Client: A tryptophan at the very end of the chain is the most distinctive residue of this site. The target is an ANTAR domain-containing protein from Actinomycetes, and the binder is an antibody Fv.

Target sequence: MNDDDQEFVEHWCMQVGTRAVSGSPLLGLAGLCLGHTARRFGHLSDEALALAQSLAARAEVDPSDVDGRALDGLDDVRSFLHLW

Starting Fv: VH: EVQLQESGPSLVKPSQTLSLTCSVTGDSKSSGSWSWIRKFPGNKLEYMGYINYYGIAIYHPSLKSRISITRDTSKNQYYLQLNSVTTEDTATYYCARSRNSYWGQGTSVTVSS VL: DIVLTQSPATLSVTPGDSVSLSCRASQSVGNTLHWYQQKSHESPRLLIKYAKYLVSGIPSRFSGSGSGTDFTLSINSVETEDFGMYFCQQDYRGPWTFGGGTKLEIK

Folding the sequences together gives this model.
């Protein structure tokens, strides 16, 4: 497992998380996958961290926009990167 | 809807360990984190730490040497232990579900000889 | 630690007055600043999340504004049920911290 795998996952999450329409299940999944990425690799790029925070904020404000998996993803990011 | 209730002793002697339980009802294993917060005399609030869905606990650095947050998911209970207490640990202790802001009623703990 | 400084410490008002409560952060917290109310003998209650988003069930007389380091909670036409303590809280960077509180009391 190497940097190429992490870059692939972050790229997919960035593409989906910035482009999917409101209400798409892909938004929550993108957030969750960033959490799994942080858990697996122990770090995220600044852009991926910002996306995880943004998706979680949207989910907390309006669950019909971004589903709650984005909140779970941010919890993982914070816990595994020690950012609490 | 989630309901949280703290329980434990109201009086603890200095140097002893404070042990509190948070019992959760009305929620079936939803994701998220459970936190312990305390309110000192004088209305100061301190975020003590939390435990996430995977059971990883994160603690306030000033408490890290003497705090433990644990859980029993089968009982839907979350626990706080605070070792070596002093009178400065006198406070009302709350459990809360992070982000969704469900709070228990709080339990008052006095540390005194 | 990010220090949140609330002012004033105490605000004495008559029901019907409009008030603003200040919270200033020692460094930027973006918009991850939340407001709580705590009445006597009650648990804290979340009023505003992410600086400006009113929590469901909270009266519309409450509003929030600000970003970065300067935040304001406003109460339009204070009602008798609004008296109590108000706290800001940040979860931008650990450890997560609360402000010292503003006591809203009857004049």
């Amino acid at each position: 497992m190497n940097d190429d795998d992490q870059e692939f996952v972050e790229h997919w999450c960035m593409q989906v998380g910035t482009r999917a329409v409101s209400g798409s299940p892909l938004l929550g999944l993108a957030g969750l996958c960033l959490g799994h990425t942080a858990r697996r690799f122990g770090h995220l790029s600044d852009e991926a961290l910002a996306l995880a925070q943004s998706l979680a904020a949207r989910a907390e404000v309006d669950p019909s926009d971004v589903d709650g998996r984005a909140l779970d993803g941010l919890d993982d990011v914070r816990s595994f990167l020690h950012l609490w | 809807e989630v309901q949280l209730q703290e329980s434990g002793p109201s009086l603890v002697k200095p140097s002893q360990t404070l042990s509190l339980t948070c019992s959760v009802t009305g929620d079936s294993k939803s994701s998220g984190s459970w936190s312990w917060i305390r309110k000192f005399p004088g209305n100061k609030l301190e975020y003590m730490g939390y435990i996430n869905y995977y059971g990883i606990a994160i603690y306030h650095p000033s408490l890290k040497s003497r705090i433990s947050i644990t859980r029993d998911t089968s009982k839907n209970q979350y626990y706080l232990q605070l070792n070596s207490v002093t009178t400065e640990d006198t406070a009302t202790y709350y459990c809360a579900r992070s982000r969704n802001s469900y709070w228990g009623q709080g339990t008052s703990v006095t540390v005194s000889s | 630690d990010i220090v949140l400084t609330q002012s004033p410490a105490t605000l004495s008002v008559t029901p019907g007055d409009s008030v603003s409560l200040s919270c200033r952060a020692s460094q930027s917290v973006g918009n991850t600043l939340h407001w709580y109310q705590q009445k006597s003998h009650e648990s804290p209650r979340l009023l505003i999340k992410y600086a400006k988003y009113l929590v469901s069930g909270i009266p519309s007389r409450f509003s929030g504004s600000g970003s970065g380091t300067d935040f304001t909670l406003s109460i339009n036409s204070v009602e008798t049920e609004d008296f109590g303590m108000y706290f800001c809280q940040q979860d931008y960077r650990g450890p997560w911290t609360f402000g010292g509180g503003t006591k809203l009391e009857i004049k």

Consultant: That tryptophan is W84, on a short tail beyond a helical surface rich in acidic residues. Numbering runs sequentially along each chain, without an antibody scheme. Every structure and binding effect here comes from calculation, not experiment.

Client: What does heavy Y54K + I56W do in CDR-H2?

Consultant: Predicted affinity stays about level, so the starting design remains the parent sequence. Neither it nor the mutant docks convincingly, which leaves no contacts to interpret.

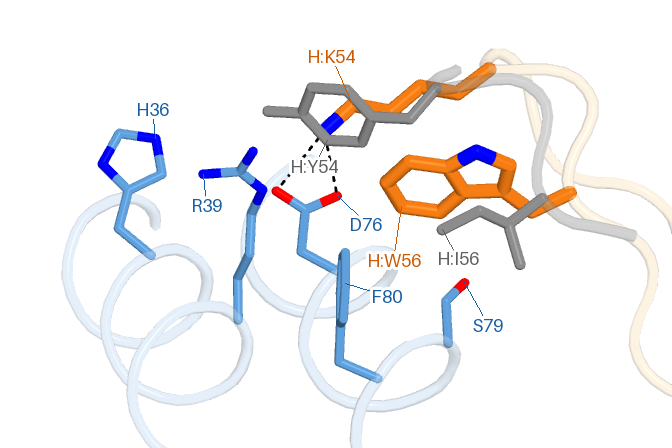
Heavy Y54K + I56W near target H36, R39, D76, S79 and F80, with old side chains gray, new ones orange and target residues blue. Only one of the repeated predictions is pictured each time, with dashes for its possible hydrogen bonds; a bond that most other predictions lack is treated as absent in the text.

Client: And light Y50R, in CDR-L2?

Consultant: It is predicted to be damaging and is dropped. An aromatic ring gives way to a flexible cation, but without a reliable model of either complex, the cause is unclear.

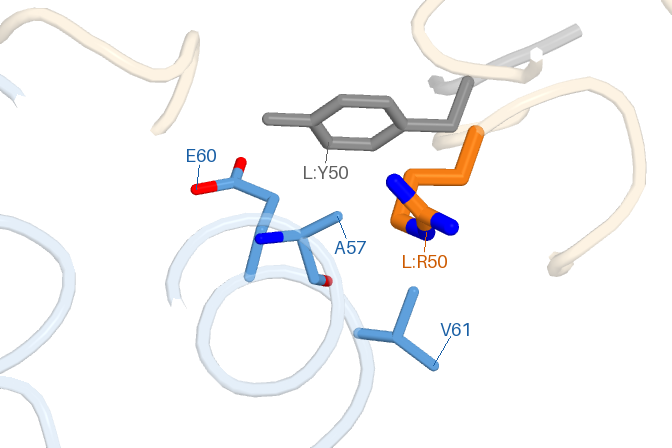
Light Y50R with target A57, E60 and V61.

Client: What about heavy Y50I, in CDR-H2?

Consultant: This is predicted to stabilize the complex, and it becomes the parent sequence. A credible binding arrangement emerges, with heavy I50 against target W84. The smaller hydrophobic side chain may leave room for the indole ring.

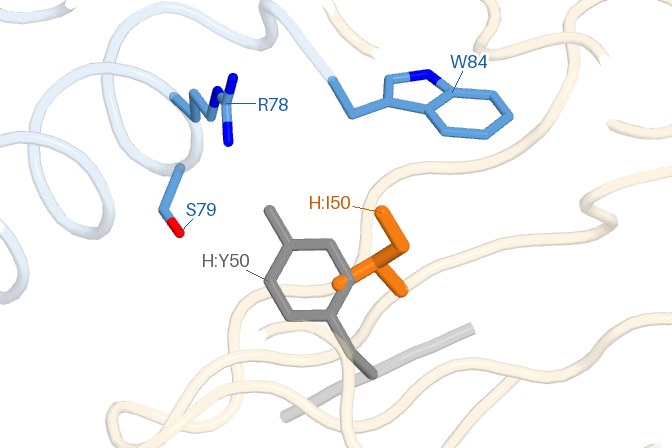
Heavy Y50I with target R78, S79 and W84.

Client: How does heavy I56F + R99L fare?

Consultant: Predicted affinity falls sharply, and the mutant is discarded. In the parent sequence, heavy I56 rests on target F80, while heavy R99, in CDR-H3, lies against L71 and forms a salt bridge with D75. The mutant has no dependable placement. Leucine cannot pair with an acid, though the bulkier phenylalanine could also be responsible.

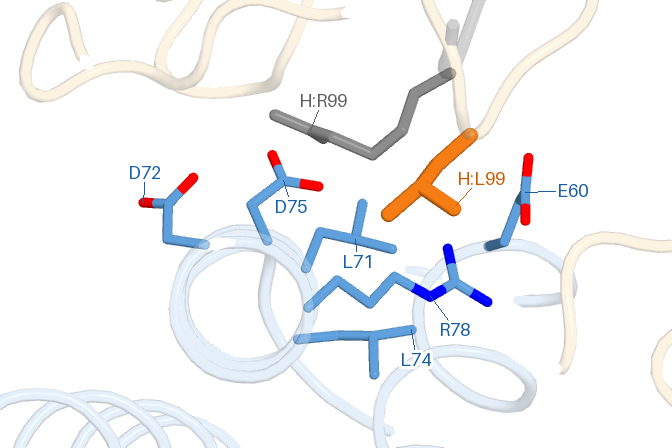
Heavy R99L with target E60, L71, D75 and R78.

Client: What happens with light Y53H + D91N?

Consultant: The pair is predicted to stabilize the complex greatly, and both substitutions are kept. Light H53 contacts target V61 as the tyrosine does. Light N91, in CDR-L3, retains the backbone hydrogen bond to target R78 but gives up the salt bridge.

The heavy chain's contacts shift too. Its G32 gains a backbone hydrogen bond to target D75, its Y54 leaves R39 to hydrogen-bond with D76 and lie against S79, and its I56 leaves F80. Shedding a negative charge may suit this acidic surface, but neither substitution can be credited alone.

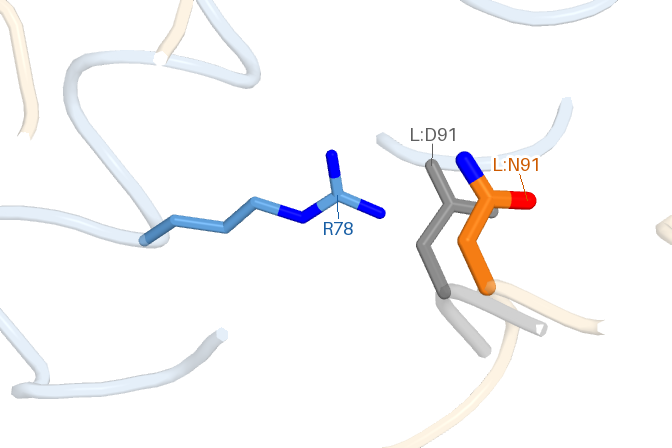
Light D91N with target R78.

Client: And heavy G32L + I58L?

Consultant: It is predicted to be severely damaging, so the parent sequence stands. Heavy G32, in CDR-H1, offers its backbone to target D75, and heavy I58, in CDR-H2, sits against H82, L83 and W84. The mutant no longer docks with confidence. A side chain at heavy 32 might crowd that close approach, or leucine might fit the tail poorly.

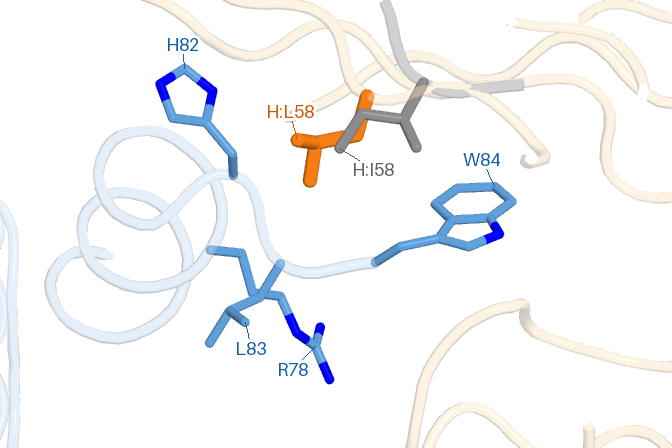
Heavy I58L with target R78, H82, L83 and W84.

Client: What of light Y50L + Y92F?

Consultant: These are predicted to destabilize the complex markedly and are left behind. Light Y50 covers target A57, E60 and V61 and hydrogen-bonds to E60, while light Y92, in CDR-L3, makes a backbone hydrogen bond to Q53. The mutant's position is uncertain. Leucine lacks both the ring and the hydroxyl of light Y50, a plausible but unisolated cause.

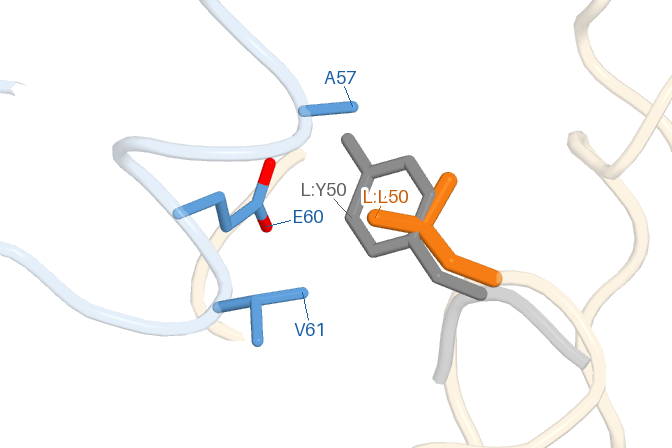
Light Y50L, laid onto the earlier design's pose, with target A57, E60 and V61.

Client: How about heavy G32K + R99K?

Consultant: Predicted affinity falls steeply, and neither is adopted. Both original residues engage target D75, and no trustworthy arrangement survives their replacement. Positive charge alone is apparently not enough: lysine lacks arginine's broad guanidinium group and adds bulk where glycine has none.

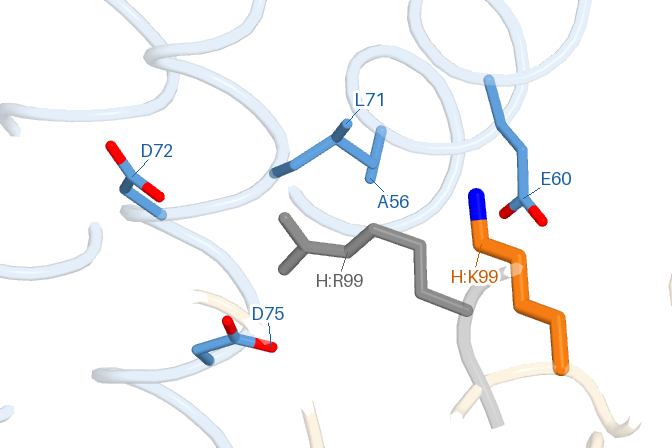
Heavy R99K, laid onto the earlier design's pose, with target E60, L71, D72 and D75.

Client: What does heavy R99I + light G94W do?

Consultant: This mutant is also predicted to be highly damaging and is rejected. Its docking is unresolved. Isoleucine cannot reproduce the salt bridge from heavy R99 to target D75. Light G94, in CDR-L3, only grazes target W84, but a tryptophan there could crowd it.

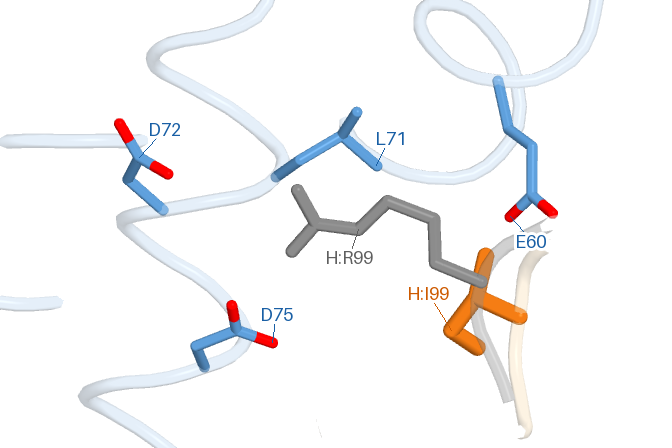
Heavy R99I, laid onto the earlier design's pose, with target E60, L71, D72 and D75.

Client: And heavy I58R + light Y92L?

Consultant: Predicted affinity rises, making this the parent sequence. Heavy R58 preserves the packing on target H82, L83 and W84 and adds a hydrogen bond to the L83 backbone. Arginine's long stem and polar tip seem suited to doing both. Light L92 trades the backbone hydrogen bond to target Q53 for packing against it, so either substitution may contribute.

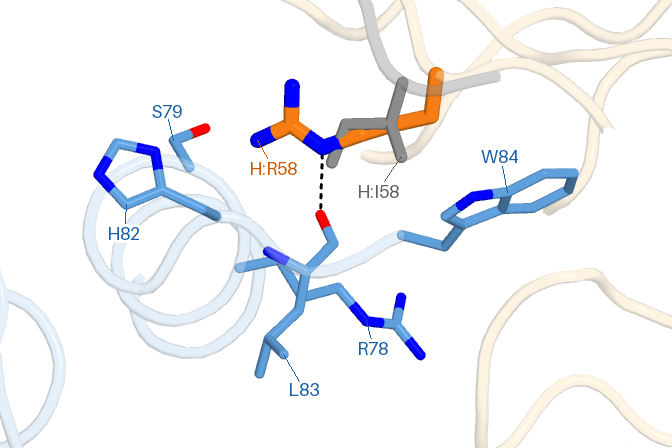
Heavy I58R with target S79, H82, L83 and W84.

Client: What about heavy Y53K + light T32H?

Consultant: The combination is predicted to be advantageous and is carried forward. Neither original residue touches the target consistently. Light H32, in CDR-L1, now leans on target Q53, and heavy K53, in CDR-H2, brushes D72, D75 and D76, where its charge may help. Heavy R58 also gains a hydrogen bond to the target S79 backbone.

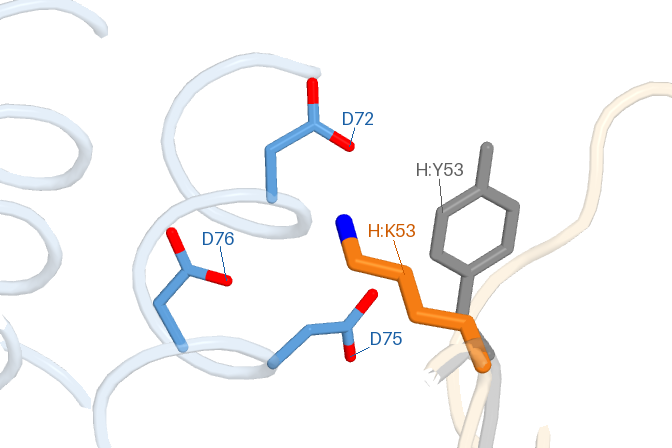
Heavy Y53K with target D72, D75 and D76.

Client: How does heavy Y59M + light K49M compare?

Consultant: It is predicted to be tolerated, with no real gain, so the parent sequence stays. Heavy 59, in CDR-H2, skims target W84 either way. At framework position light 49, methionine packs against target E60 and V61 in place of lysine's hydrogen bond to the E60 backbone. Heavy R99 loses a salt bridge that it makes to E60 in the parent sequence. The new packing may offset those losses.

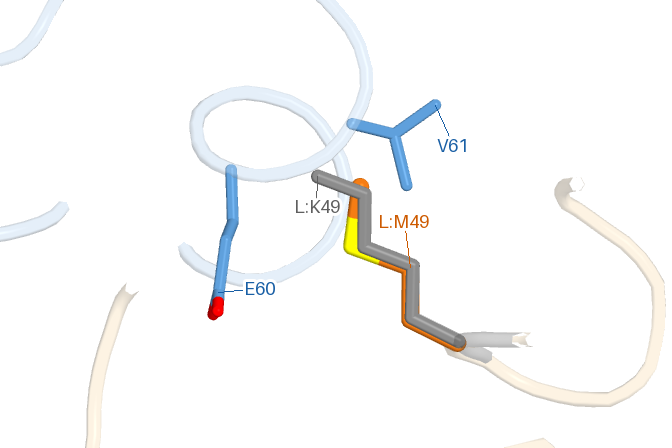
Light K49M with target E60 and V61.

Client: And heavy Y59D + light Y50L?

Consultant: They are predicted to destabilize the complex and are not retained. Light L50 still meets target A57 and E60, but loses the V61 contact and the hydrogen bond to E60. That points to the tyrosine's reach and hydroxyl. Heavy D59 remains at the fringe of target W84, though its negative charge could also hurt.

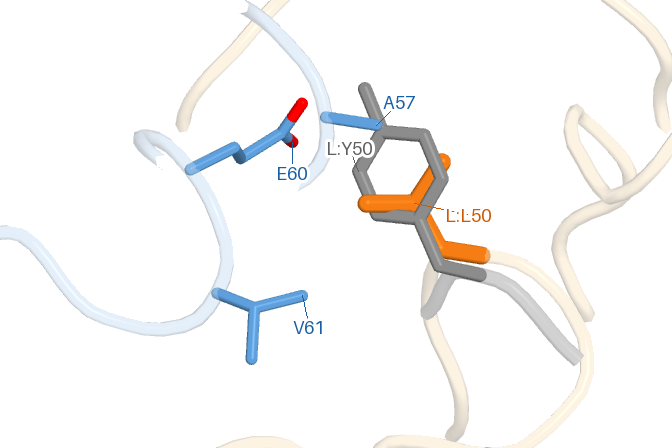
Light Y50L with target A57, E60 and V61.

Client: What happens with heavy G32E + R99F?

Consultant: Predicted affinity falls, and the parent sequence is unchanged. Heavy E32 loses the backbone bond to target D75. Heavy F99 still touches E60 but gives up L71 and the salt bridges to E60 and D75, and light N91 loses its bond to R78. Heavy K53 now pairs with D75, and the like-charge approach of heavy R99 to target R78 disappears, but these apparently do not compensate.

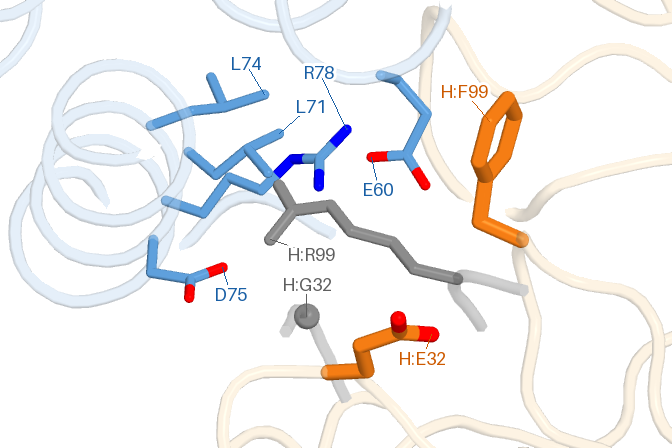
Heavy G32E + R99F with target E60, L71, D75 and R78.

Client: What about heavy R99K + light Y50R?

Consultant: The pair is predicted to be very damaging and is set aside. Both original residues grip target E60, and without them the model cannot settle on a complex. Even beside an acid, these cations seem not to replace the original shapes.

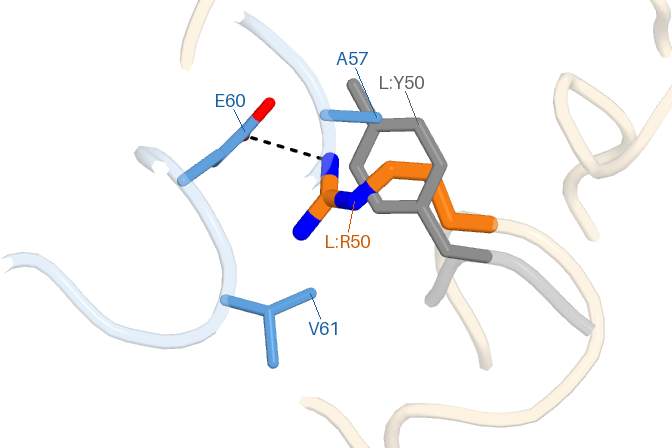
Light Y50R with target A57, E60 and V61.

Client: Which design is best overall?

Consultant: It carries heavy Y50I + Y53K + I58R and light T32H + Y53H + D91N + Y92L. It is predicted to bind far better than the start, with a confidently modelled interface.

Final Fv: VH: EVQLQESGPSLVKPSQTLSLTCSVTGDSKSSGSWSWIRKFPGNKLEYMGIINKYGIARYHPSLKSRISITRDTSKNQYYLQLNSVTTEDTATYYCARSRNSYWGQGTSVTVSS VL: DIVLTQSPATLSVTPGDSVSLSCRASQSVGNHLHWYQQKSHESPRLLIKYAKHLVSGIPSRFSGSGSGTDFTLSINSVETEDFGMYFCQQNLRGPWTFGGGTKLEIK

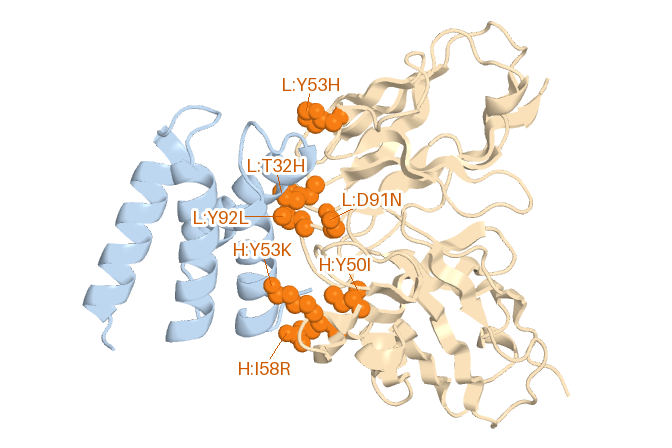
The final complex, with the target pale blue, the binder pale orange and side chains that differ from the start as orange spheres.

Client: So what does this target want from a binder?

Consultant: The predictions favor a hydrophobic seat for target W84, built from heavy Y47 and I50 and light P95 and W96, with isoleucine preferred to tyrosine at heavy 50. Beside it, arginine at heavy 58 packs along the tail and bonds to its backbone.

On the acidic helices, they favor arginine at heavy 99 for target E60 and D75, glycine at heavy 32 for D75, and tyrosine at light 50 for A57, E60 and V61. Heavy N52 and Y54 add hydrogen bonds to target S79 and D76. Neutral asparagine at light 91 and histidines at light 32 and 53 suit target R78, Q53 and V61 respectively, while lysine at heavy 53 sits near the aspartates.

They disfavor replacing heavy G32, heavy R99 or light Y50, even with a positive residue. Most of that evidence comes from paired substitutions, so each position's share remains uncertain.